# Mutating an antibody Fv against a TrmB family transcriptional regulator

Target, a TrmB family transcriptional regulator from Eubacteriales: MKAQFITAEEVQDVLGVSRSKAYQIVQGMNRELKAQGFITISGKCPIAYFRKKFYGLEFDQNDRITPAPCSA

Starting Fv (numbered sequentially along each chain; H: marks heavy-chain and L: light-chain residues, while target residues have no prefix): VH: QVQLVQSGAEVKKPGASVKLSCKASGFTFTNYNISWVRQAPGQGLEWMGEIGPEYNIPNYAQKFQGRVTITADTSTSTAYMELSSLRSEDTAVYYCARNALYFDSSAPYGITFLLDSWGQGTLVTVSS VL: DIQMTQSPSSLSASVGDKVTITCHASQGIGGALAWYQQKPGKAPKPLIYAASNLESGVPSRFSGGGSGADYTLTISSLQPEDFATYYCQQNGKDPWTFGQGTKVEIK

Modelled complex:
């Protein structure tokens, strides 16, 4: 089954940011989606939307994020 | 208009604590992290930490871990910073600043951060 | 922590001069760099985000550049209101850290 959402904790790991920044990023993406009329879930974001914003990241065949090789 | 208004100057003795406030207006408080930055007299800027008000998630610079507590009250749109075990080298102007997240295709990974609005600063003097 | 080192620590210049300030990070920050201007007794004001993008209302004589660990702020023709202290700040890794500042004074 393909992952449909990315959590703030996964964003923290993928981007190498603090927990507070990861939640800030998820909040910002969900705010954009709400403005477009989509329903959002607190603390996570649709993975397809995350892919759209972070086009330099690699995804596996199930649309899962692979960790960035050169974080920090 | 975006505004951050800070509490008034404080004079403290070594070993005491201080709690400063930062009242926000002109923007949706829960949409931004609030950072605290200090500046000792004649010195540069030092980031202390921040709070994410929506989920009440703080993040502290390791230097201040254990002495600093940053909180937010969403009902009053106010952030707070408390620094304990004060010493003379904590004498500084303390600023709160709004941490804005920008989604910008020209930025690395399409995102960046900026302290885009600052409070007026609060002088804390620690003297024996 | 990522150390940010500015060069020079201070400089004296005349109105109309071109001024270049450099900022070196102790490791690469991927362009996650902001510049701030601070005048005495005032809070810092943002100038530049993401290394090279001017904040709204900032005059076009200000420009930023660089990548990796090395960044610059340039003022193409210094004006009287530009005499201030300038700080770089990395926001690529917590804790966010500032350069020590560069004071630009009247010659």
């Amino acid at each position: 089954m393909k992952a449909q959402f990315i959590t703030a904790e996964e964003v923290q790991d993928v981007l190498g940011v603090s927990r507070s920044k990861a939640y800030q990023i998820v909040q910002g993406m969900n705010r954009e989606l709400k403005a477009q009329g989509f329903i959002t879930i607190s603390g996570k974001c649709p993975i397809a939307y995350f892919r759209k914003k972070f086009y330099g990241l690699e995804f596996d065949q199930n649309d899962r994020i692979t960790p960035a090789p050169c974080s920090a | 208009q975006v505004q951050l208004v800070q509490s008034g100057a404080e004079v403290k003795k070594p070993g005491a604590s201080v709690k400063l406030s930062c009242k926000a207006s002109g923007f949706t408080f829960t949409n931004y992290n609030i950072s605290w930055v200090r500046q000792a007299p004649g010195q540069g800027l030092e980031w202390m930490g921040e709070i994410g008000p929506e989920y009440n998630i703080p993040n502290y610079a390791q230097k201040f871990q254990g002495r600093v507590t940053i909180t937010a009250d969403t009902s009053t749109s106010t952030a707070y910073m408390e620094l304990s075990s004060l010493r003379s080298e904590d004498t500084a102007v303390y600023y709160c600043a709004r941490n804005a997240l920008y989604f910008d295709s020209s930025a690395p990974y399409g995102i960046t951060f900026l302290l885009d609005s600052w409070g007026q600063g609060t002088l804390v003097t620690v003297s024996s | 922590d990522i150390q940010m080192t500015q060069s020079p620590s201070s400089l004296s210049a005349s109105v109309g001069d071109k001024v270049t300030i450099t900022c070196h990070a102790s490791q690469g920050i991927g362009g996650a760099l902001a510049w701030y201007q601070q005048k005495p007794g005032k809070a810092p004001k943002p100038l530049i985000y993401a290394a090279s993008n001017l904040e709204s209302g900032v005059p076009s004589r200000f420009s930023g550049g660089g990548s990796g660990a090395d960044y610059t702020l340039t003022i193409s023709s210094l004006q009287p209101e530009d005499f201030a202290t300038y700080y770089c700040q990395q926001n690529g890794k917590d804790p966010w850290t500032f350069g020590q500042g560069t004071k630009v004074e009247i010659k």

All structures and binding effects here come from computation, and none has been measured.

## Mutant 1

What happens when the starting Fv takes H:p.Leu101Ser, H:p.Tyr109Asp and L:p.Trp96Arg?

The modelled interface deteriorates sharply, so the starting Fv remains the parent. There, H:Leu101 rests against Gln24 and Ile25, H:Tyr109 against Phe54 and Leu57, and L:Trp96 against Lys21. The mutant cannot be placed reliably, leaving its contacts unknown. Lost hydrophobic surface and a positive charge near Lys21 are plausible causes.

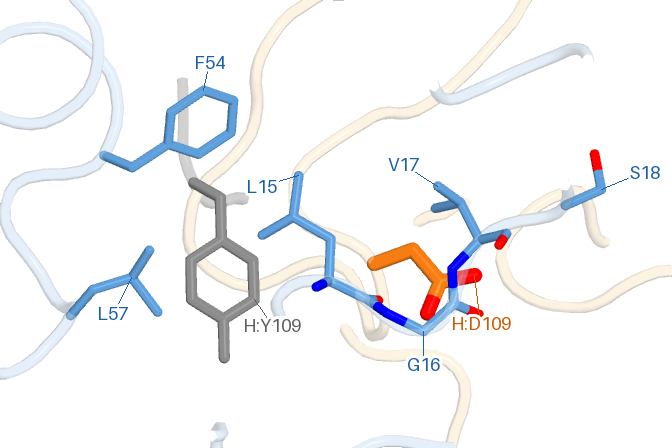
H:p.Tyr109Asp overlaid on the parent's pose near Leu15, Phe54 and Leu57, with the old side chain gray, the new one orange and target residues blue. Dashes in these pictures mark polar contacts in a single prediction; a bond that most other predictions lack is treated as absent in the text.

## Mutant 2

How do H:p.Gly52Asn and L:p.Glu55Gln affect the parent?

The pair is predicted to strengthen binding and is carried forward. H:Gly52 has no stable contact, whereas H:Asn52 in CDR-H2 lies against Ser20 and hydrogen-bonds to Gln27. Nearby, H:Asn33 gains a hydrogen bond to the Ser20 backbone, although H:Glu50 loses its bond to that residue. Position L:55 makes no lasting contact in either form, so the benefit probably comes from the asparagine filling a polar gap.

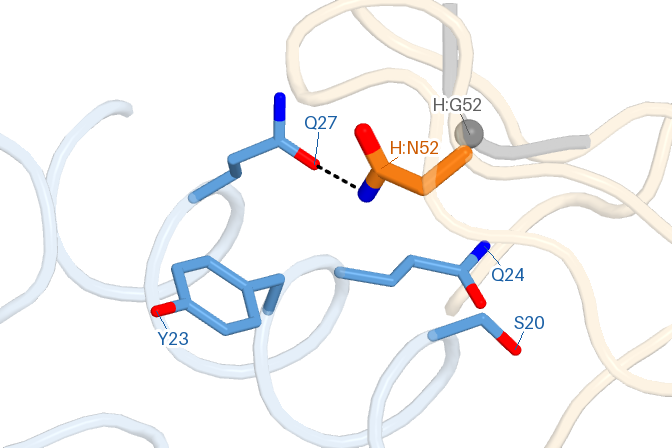
H:p.Gly52Asn among Ser20, Tyr23, Gln24 and Gln27.

## Mutant 3

What do L:p.Asn91Asp and L:p.Trp96Ser do in CDR-L3?

Their predicted effect is positive, and this mutant becomes the parent. L:Asp91 forms a salt bridge with Lys21, where the asparagine had no consistent partner. L:Ser96 gives up the tryptophan's packing on that lysine, and H:Asn59 and L:Asp94 lose hydrogen bonds to Ser18. Offering Lys21 another carboxylate appears to outweigh these losses, though neither mutation is tested alone.

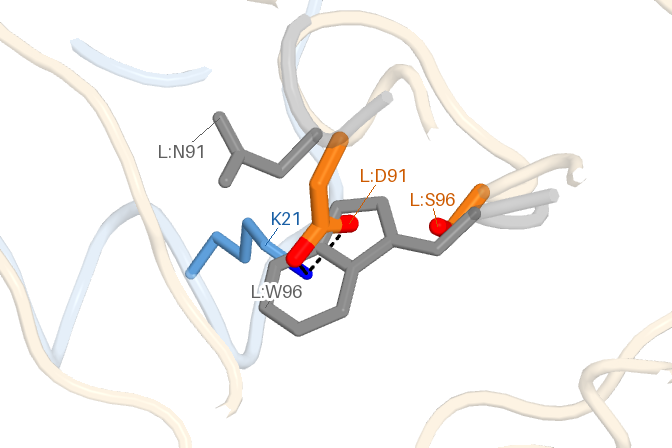
L:p.Asn91Asp and L:p.Trp96Ser beside Lys21.

## Mutant 4

How does the parent respond to H:p.Asn31Asp and H:p.Asn52Ser?

Together they are predicted to diminish binding, and neither is kept. H:Asp31 stays against Arg31 and turns a hydrogen bond into a salt bridge. H:Ser52 still touches Ser20 but lacks the asparagine's bond to Gln27. Serine may be too short to reach, and the new charge pair seems not to compensate.

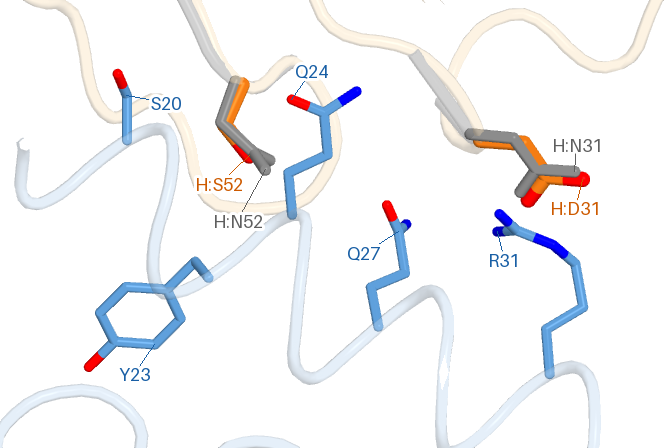
H:p.Asn52Ser and H:p.Asn31Asp with Ser20, Gln27 and Arg31.

## Mutant 5

What follows from H:p.Leu101Gln and H:p.Phe103Lys in CDR-H3?

The modelled interface deteriorates, and the parent stays. H:Gln101 keeps the leucine's contact with Ile25 but not with Gln24. H:Phe103 covered Gly28, Met29, Glu32 and Lys53; the lysine instead forms a salt bridge with Glu32 while sitting near the positive Lys53. Repulsion and lost packing probably cost more than the bridge returns.

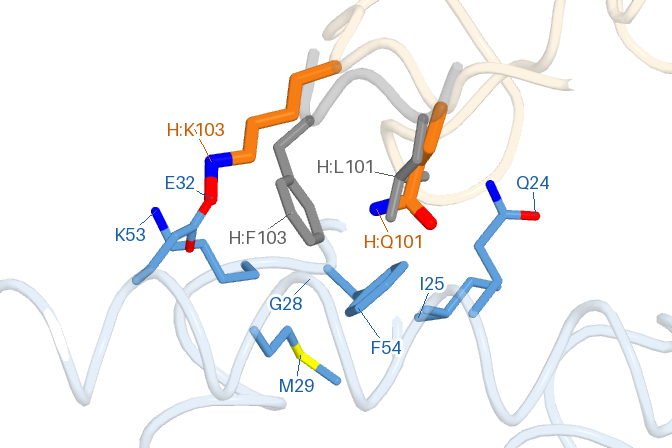
H:p.Phe103Lys and H:p.Leu101Gln with Gln24, Ile25, Met29, Glu32 and Lys53.

## Mutant 6

What is the result of combining H:p.Glu54Thr with H:p.Ile57Asp?

Predicted binding is essentially unchanged, so the pair is not adopted. H:Thr54 preserves the hydrogen bond to Gln27 without the glutamate's packing. H:Ile57 leaned on Arg19, Ser20 and Tyr23; the aspartate still meets Arg19 and Tyr23, adding a salt bridge to Arg19 and a hydrogen bond to the Ser20 backbone. Polar gains may roughly balance lost packing.

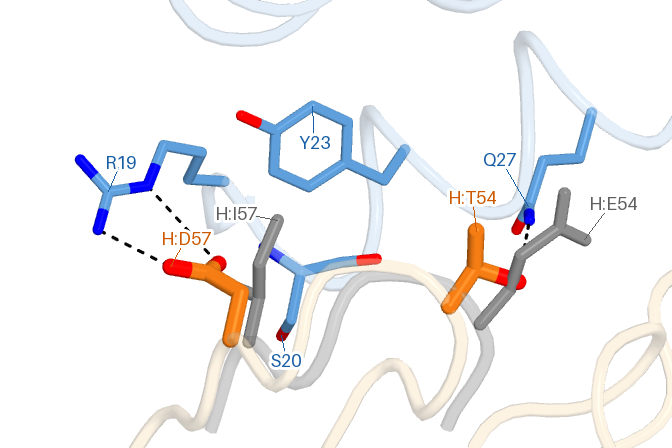
H:p.Ile57Asp and H:p.Glu54Thr near Arg19, Ser20, Tyr23 and Gln27.

## Mutant 7

How do H:p.Ile57Glu and L:p.Gly92Ala fare?

The predicted effect is negative, and both are dropped. H:Glu57 bridges to Arg19 and stays against Tyr23, but loses the isoleucine's contact with Ser20. L:Gly92 grazed Leu15, Gly16 and Val17, while the alanine holds no stable contact. Either mutation could be responsible, but once again a salt bridge to Arg19 comes with no net gain.

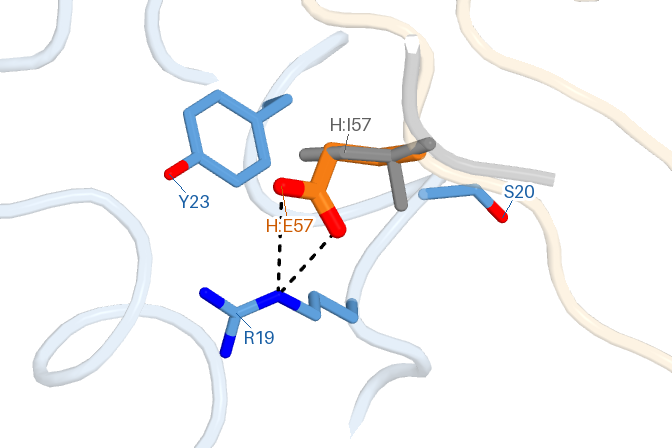
H:p.Ile57Glu beside Arg19, Ser20 and Tyr23.

## Mutant 8

What changes with H:p.Tyr55Trp, H:p.Asn99Leu and H:p.Phe103Leu?

This combination is predicted to boost binding and becomes the parent. H:Tyr55 touched Tyr23 and Gln27 and hydrogen-bonded to Ser42; the broader tryptophan spreads over Tyr23, Ser42 and Gly43. H:Leu99 retains the backbone hydrogen bond to Gln24 and adds packing on Lys21, whose long aliphatic stem suits a nonpolar neighbour. H:Leu103 still covers Gly28, Met29 and Glu32, though no longer Lys53.

H:Glu50 also gains hydrogen bonds to Ser18 and Ser20. A closer overall fit is a likely explanation, but the credit cannot be assigned to any one mutation.

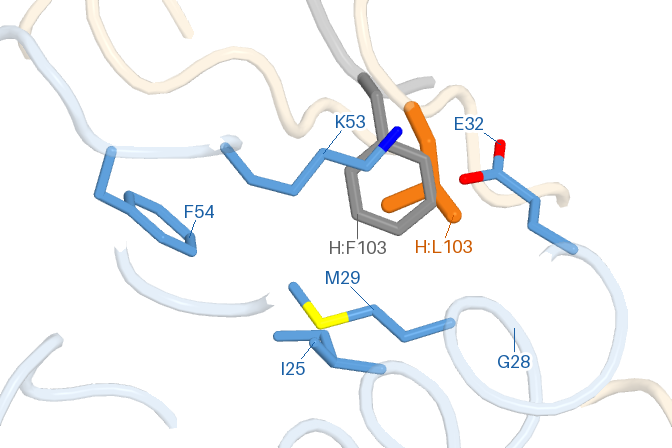
H:p.Phe103Leu with Gly28, Met29, Glu32 and Lys53.

## Mutant 9

Where do H:p.Tyr32Asp, H:p.Leu101Ala and H:p.Leu103Ile lead?

They are predicted to weaken binding and are discarded. H:Asp32 hydrogen-bonds to Gln24, which the tyrosine only brushed. However, H:Ala101 loses Ile25 and scarcely reaches Gln24, while H:Ile103 leaves Gly28, Met29 and Glu32 for faint contact with Lys53 and Phe54. The salt bridge from H:Asp104 to Lys53 also disappears. Alanine's small size and isoleucine's early branching may both loosen the fit against the target helix.

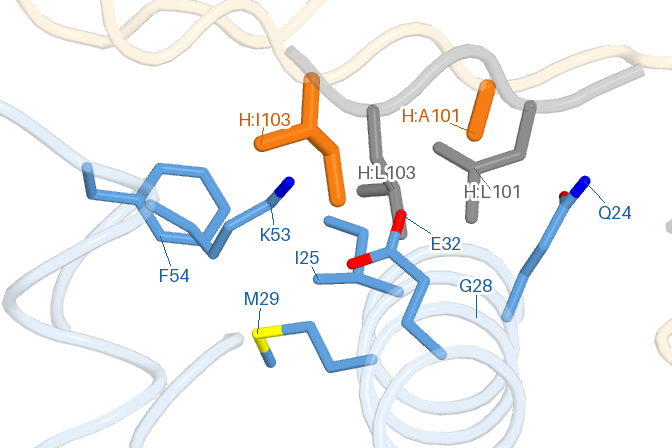
H:p.Leu103Ile and H:p.Leu101Ala with Gln24, Ile25, Met29, Glu32, Lys53 and Phe54.

## Mutant 10

What effect do H:p.Leu99Pro and H:p.Tyr109Phe have?

With these, the modelled interface deteriorates, so the parent is retained. H:Pro99 keeps the backbone bond to Gln24 but loses the packing on Lys21. H:Phe109 shifts from Phe54 and Leu57 to Gly56. Proline's constrained backbone may reshape CDR-H3, or the tyrosine hydroxyl may help position its ring.

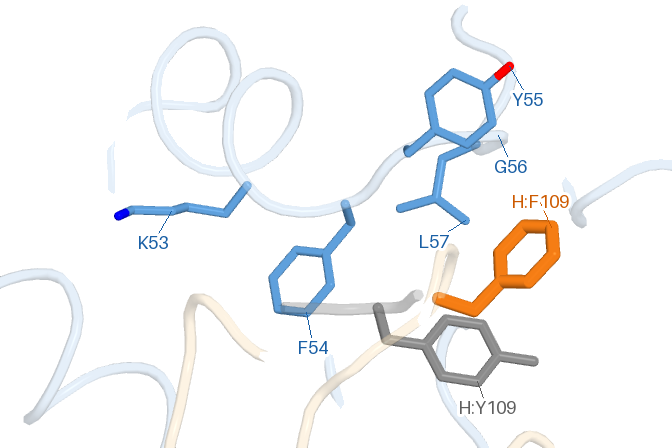
H:p.Tyr109Phe near Phe54, Gly56 and Leu57.

## Mutant 11

How does a mutant with H:p.Tyr109Gln and H:p.Phe113Asn compare with the parent?

The predicted effect is negative, and the mutant is set aside. H:Gln109 only skims Phe54 and Leu57, on which the tyrosine rested. H:Phe113 lay against Lys21 and Ile25, whereas the asparagine hardly reaches Lys21. Smaller, polar amides seem poor substitutes for rings on these largely nonpolar surfaces.

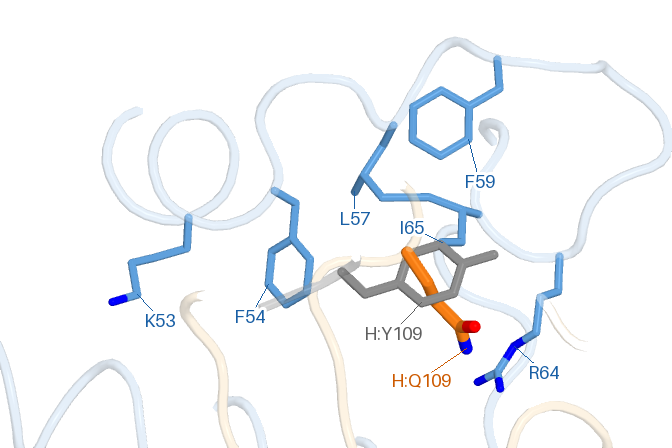
H:p.Tyr109Gln with Lys53, Phe54, Leu57 and Phe59.

## Mutant 12

What comes of H:p.Asn52Leu together with H:p.Tyr109Phe?

The pair is predicted to diminish binding and is not kept. H:Leu52 meets Tyr23 and Gln24 instead of Ser20, and its side chain cannot hydrogen-bond to Gln27. H:Phe109 holds Leu57 but loses Phe54. As in mutant 4, the missing Gln27 bond is a reasonable suspect, although reduced ring packing may contribute.

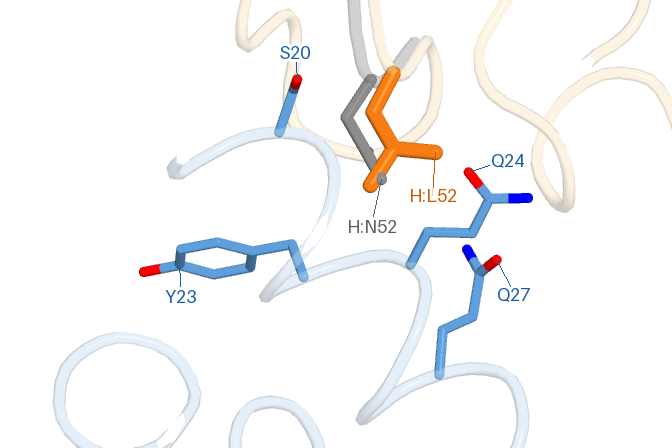
H:p.Asn52Leu among Ser20, Tyr23, Gln24 and Gln27.

## Mutant 13

What if the parent receives H:p.Asn33Ser and H:p.Phe113Leu?

This is predicted to weaken binding greatly, and the parent stands. H:Ser33 still hydrogen-bonds to Ser20 and Gln24 but lacks the asparagine's packing on Gln24. H:Leu113 keeps Lys21 and loses Ile25, and H:Glu50 loses its bond to Ser20. Thinner packing at the centre of the site may matter, though these modest changes do not fully explain so large a drop.

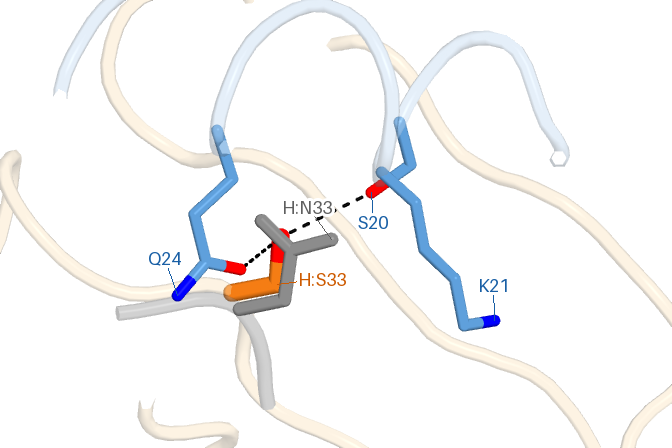
H:p.Asn33Ser beside Ser20, Lys21 and Gln24.

## Mutant 14

How do H:p.Asn52Arg and H:p.Phe113Arg alter the complex?

The predicted effect is strongly negative, and both are rejected. In the parent, H:Asn52 engages Ser20 and Gln27, and H:Phe113 covers Lys21 and Ile25. No dependable arrangement emerges for the mutant. Arginine may be too long for the first site and repelled by Lys21 at the second.

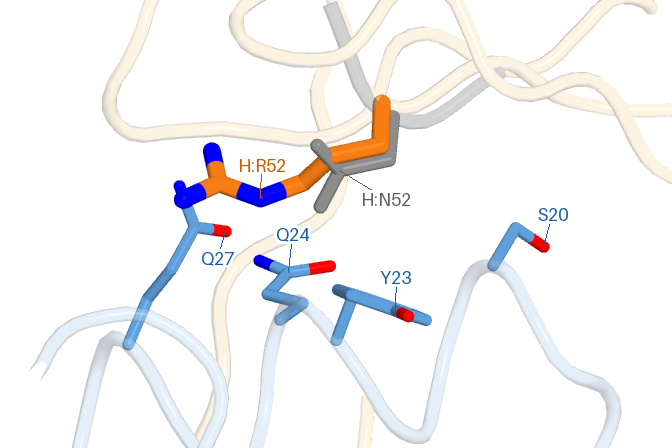
H:p.Asn52Arg overlaid on the parent's pose, with Ser20, Tyr23, Gln24 and Gln27.

## Mutant 15

What do H:p.Pro58Phe and H:p.Gly110Pro bring?

The predicted effect is neutral, leaving the parent in place. Position H:58 just brushes Ser20 with either side chain. H:Pro110 settles against Lys53 and Phe54, where glycine only grazed Lys53, and H:Ser105 also gains contact with Lys53. Loss of the salt bridge from H:Asp104 to that lysine may offset the added packing.

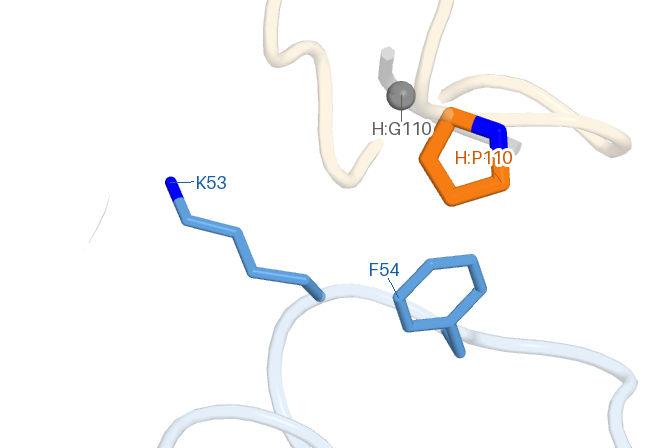
H:p.Gly110Pro next to Lys53 and Phe54.

## Mutant 16

How does the set H:p.Leu103Lys, H:p.Tyr109Phe and L:p.Gly92Leu perform?

The modelled interface deteriorates severely, and none is carried forward. H:Lys103 trades packing on Gly28, Met29 and Glu32 for a Glu32 salt bridge close to the like-charged Lys53, which loses its bridge to H:Asp104. H:Phe109 keeps Phe54 and Leu57 and adds Leu15, while position L:92 stays marginal. The resemblance to mutant 5 points toward the lysine without isolating it.

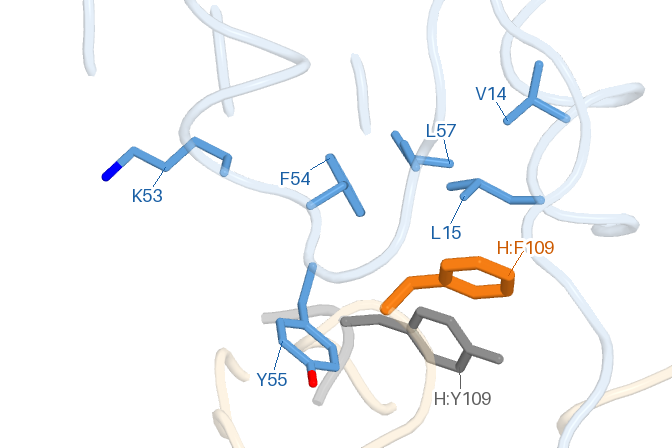
H:p.Tyr109Phe with Leu15, Lys53, Phe54 and Leu57.

## Mutant 17

What results from H:p.Asn52Phe and L:p.Asp94Arg?

They are predicted to diminish binding drastically, so the parent is kept. The mutations replace the asparagine that meets Ser20 and Gln27 and the aspartate lying against Ser18. The mutant's placement is too uncertain to assign contacts. A bulky ring could crowd the helix, and arginine could be unwelcome near Arg19 and Lys21.

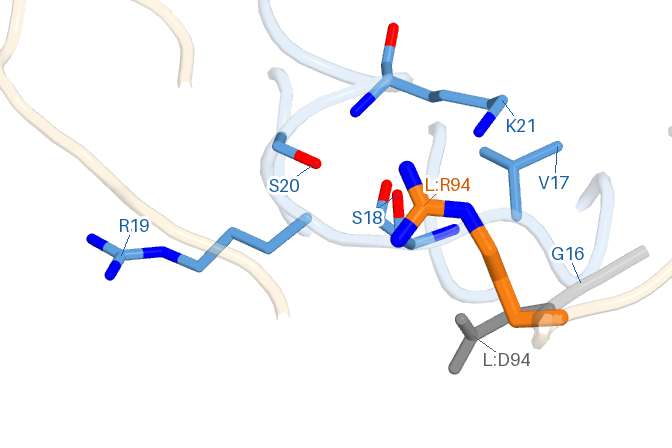
L:p.Asp94Arg overlaid on the parent's pose, with Ser18, Arg19, Ser20 and Lys21.

## Mutant 18

What happens with H:p.Tyr32Arg and H:p.Leu101Ile?

Predicted binding stays about level, and the parent is unchanged. H:Arg32, like the tyrosine, only skims Gln24. H:Ile101 reproduces the leucine's packing on Gln24 and Ile25, suggesting that a similarly sized hydrophobic residue serves here. H:Asn33 loses a hydrogen bond to Gln24 and H:Leu103 loses Gly28 and Met29, with no evident net cost.

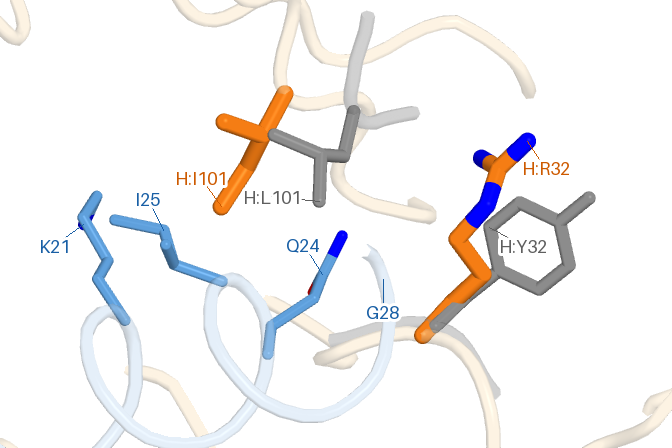
H:p.Leu101Ile and H:p.Tyr32Arg with Lys21, Gln24, Ile25 and Gly28.

## The resulting design

Mutant 8 is the best overall. It carries H:p.Gly52Asn, H:p.Tyr55Trp, H:p.Asn99Leu, H:p.Phe103Leu, L:p.Glu55Gln, L:p.Asn91Asp and L:p.Trp96Ser. Its modelled interface improves greatly on that of the starting Fv and is predicted with moderate confidence.

Final sequence: VH: QVQLVQSGAEVKKPGASVKLSCKASGFTFTNYNISWVRQAPGQGLEWMGEINPEWNIPNYAQKFQGRVTITADTSTSTAYMELSSLRSEDTAVYYCARLALYLDSSAPYGITFLLDSWGQGTLVTVSS VL: DIQMTQSPSSLSASVGDKVTITCHASQGIGGALAWYQQKPGKAPKPLIYAASNLQSGVPSRFSGGGSGADYTLTISSLQPEDFATYYCQQDGKDPSTFGQGTKVEIK

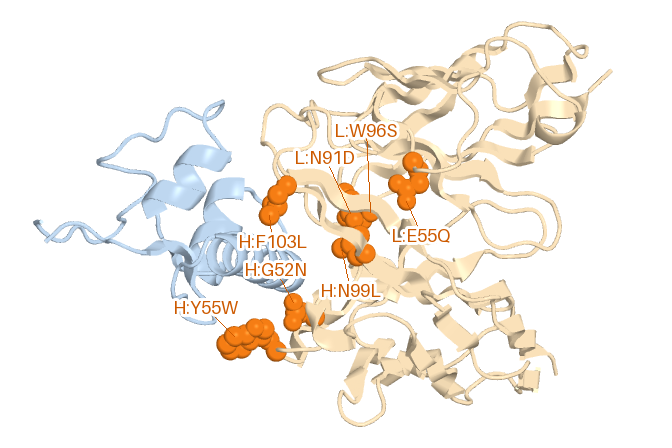
The final complex, with the target pale blue, the binder pale orange and side chains that differ from the start as orange spheres.

## What this target wants from a binder

Because mutations always came in groups, preferences at single positions are inferences.

Along Ser20, Gln24 and Gln27, the predictions favor compact hydrogen-bonding side chains, particularly H:Asn33 and H:Asn52. Around Lys21 they favor the carboxylates of H:Glu50 and L:Asp91, with nonpolar packing from H:Leu99 and H:Phe113. The preferred design also covers Tyr23 and the Ser42 loop with H:Trp55, Ile25 with H:Leu101, the Gly28 to Glu32 stretch with H:Leu103, and Phe54 with H:Tyr109 and H:Ile111. Isoleucine appears acceptable at H:101.

The predictions argue against replacing H:Asn52 with shorter, nonpolar or bulky residues, placing small or polar residues at H:101, and exchanging H:Tyr109 or H:Phe113. They also disfavor positive charge near Lys21 or Lys53. Mutants with new salt bridges to Arg19, Arg31 or Glu32 show no predicted gain, so an added charge looks most promising where, as at L:91, the residue it replaces has no contact to lose.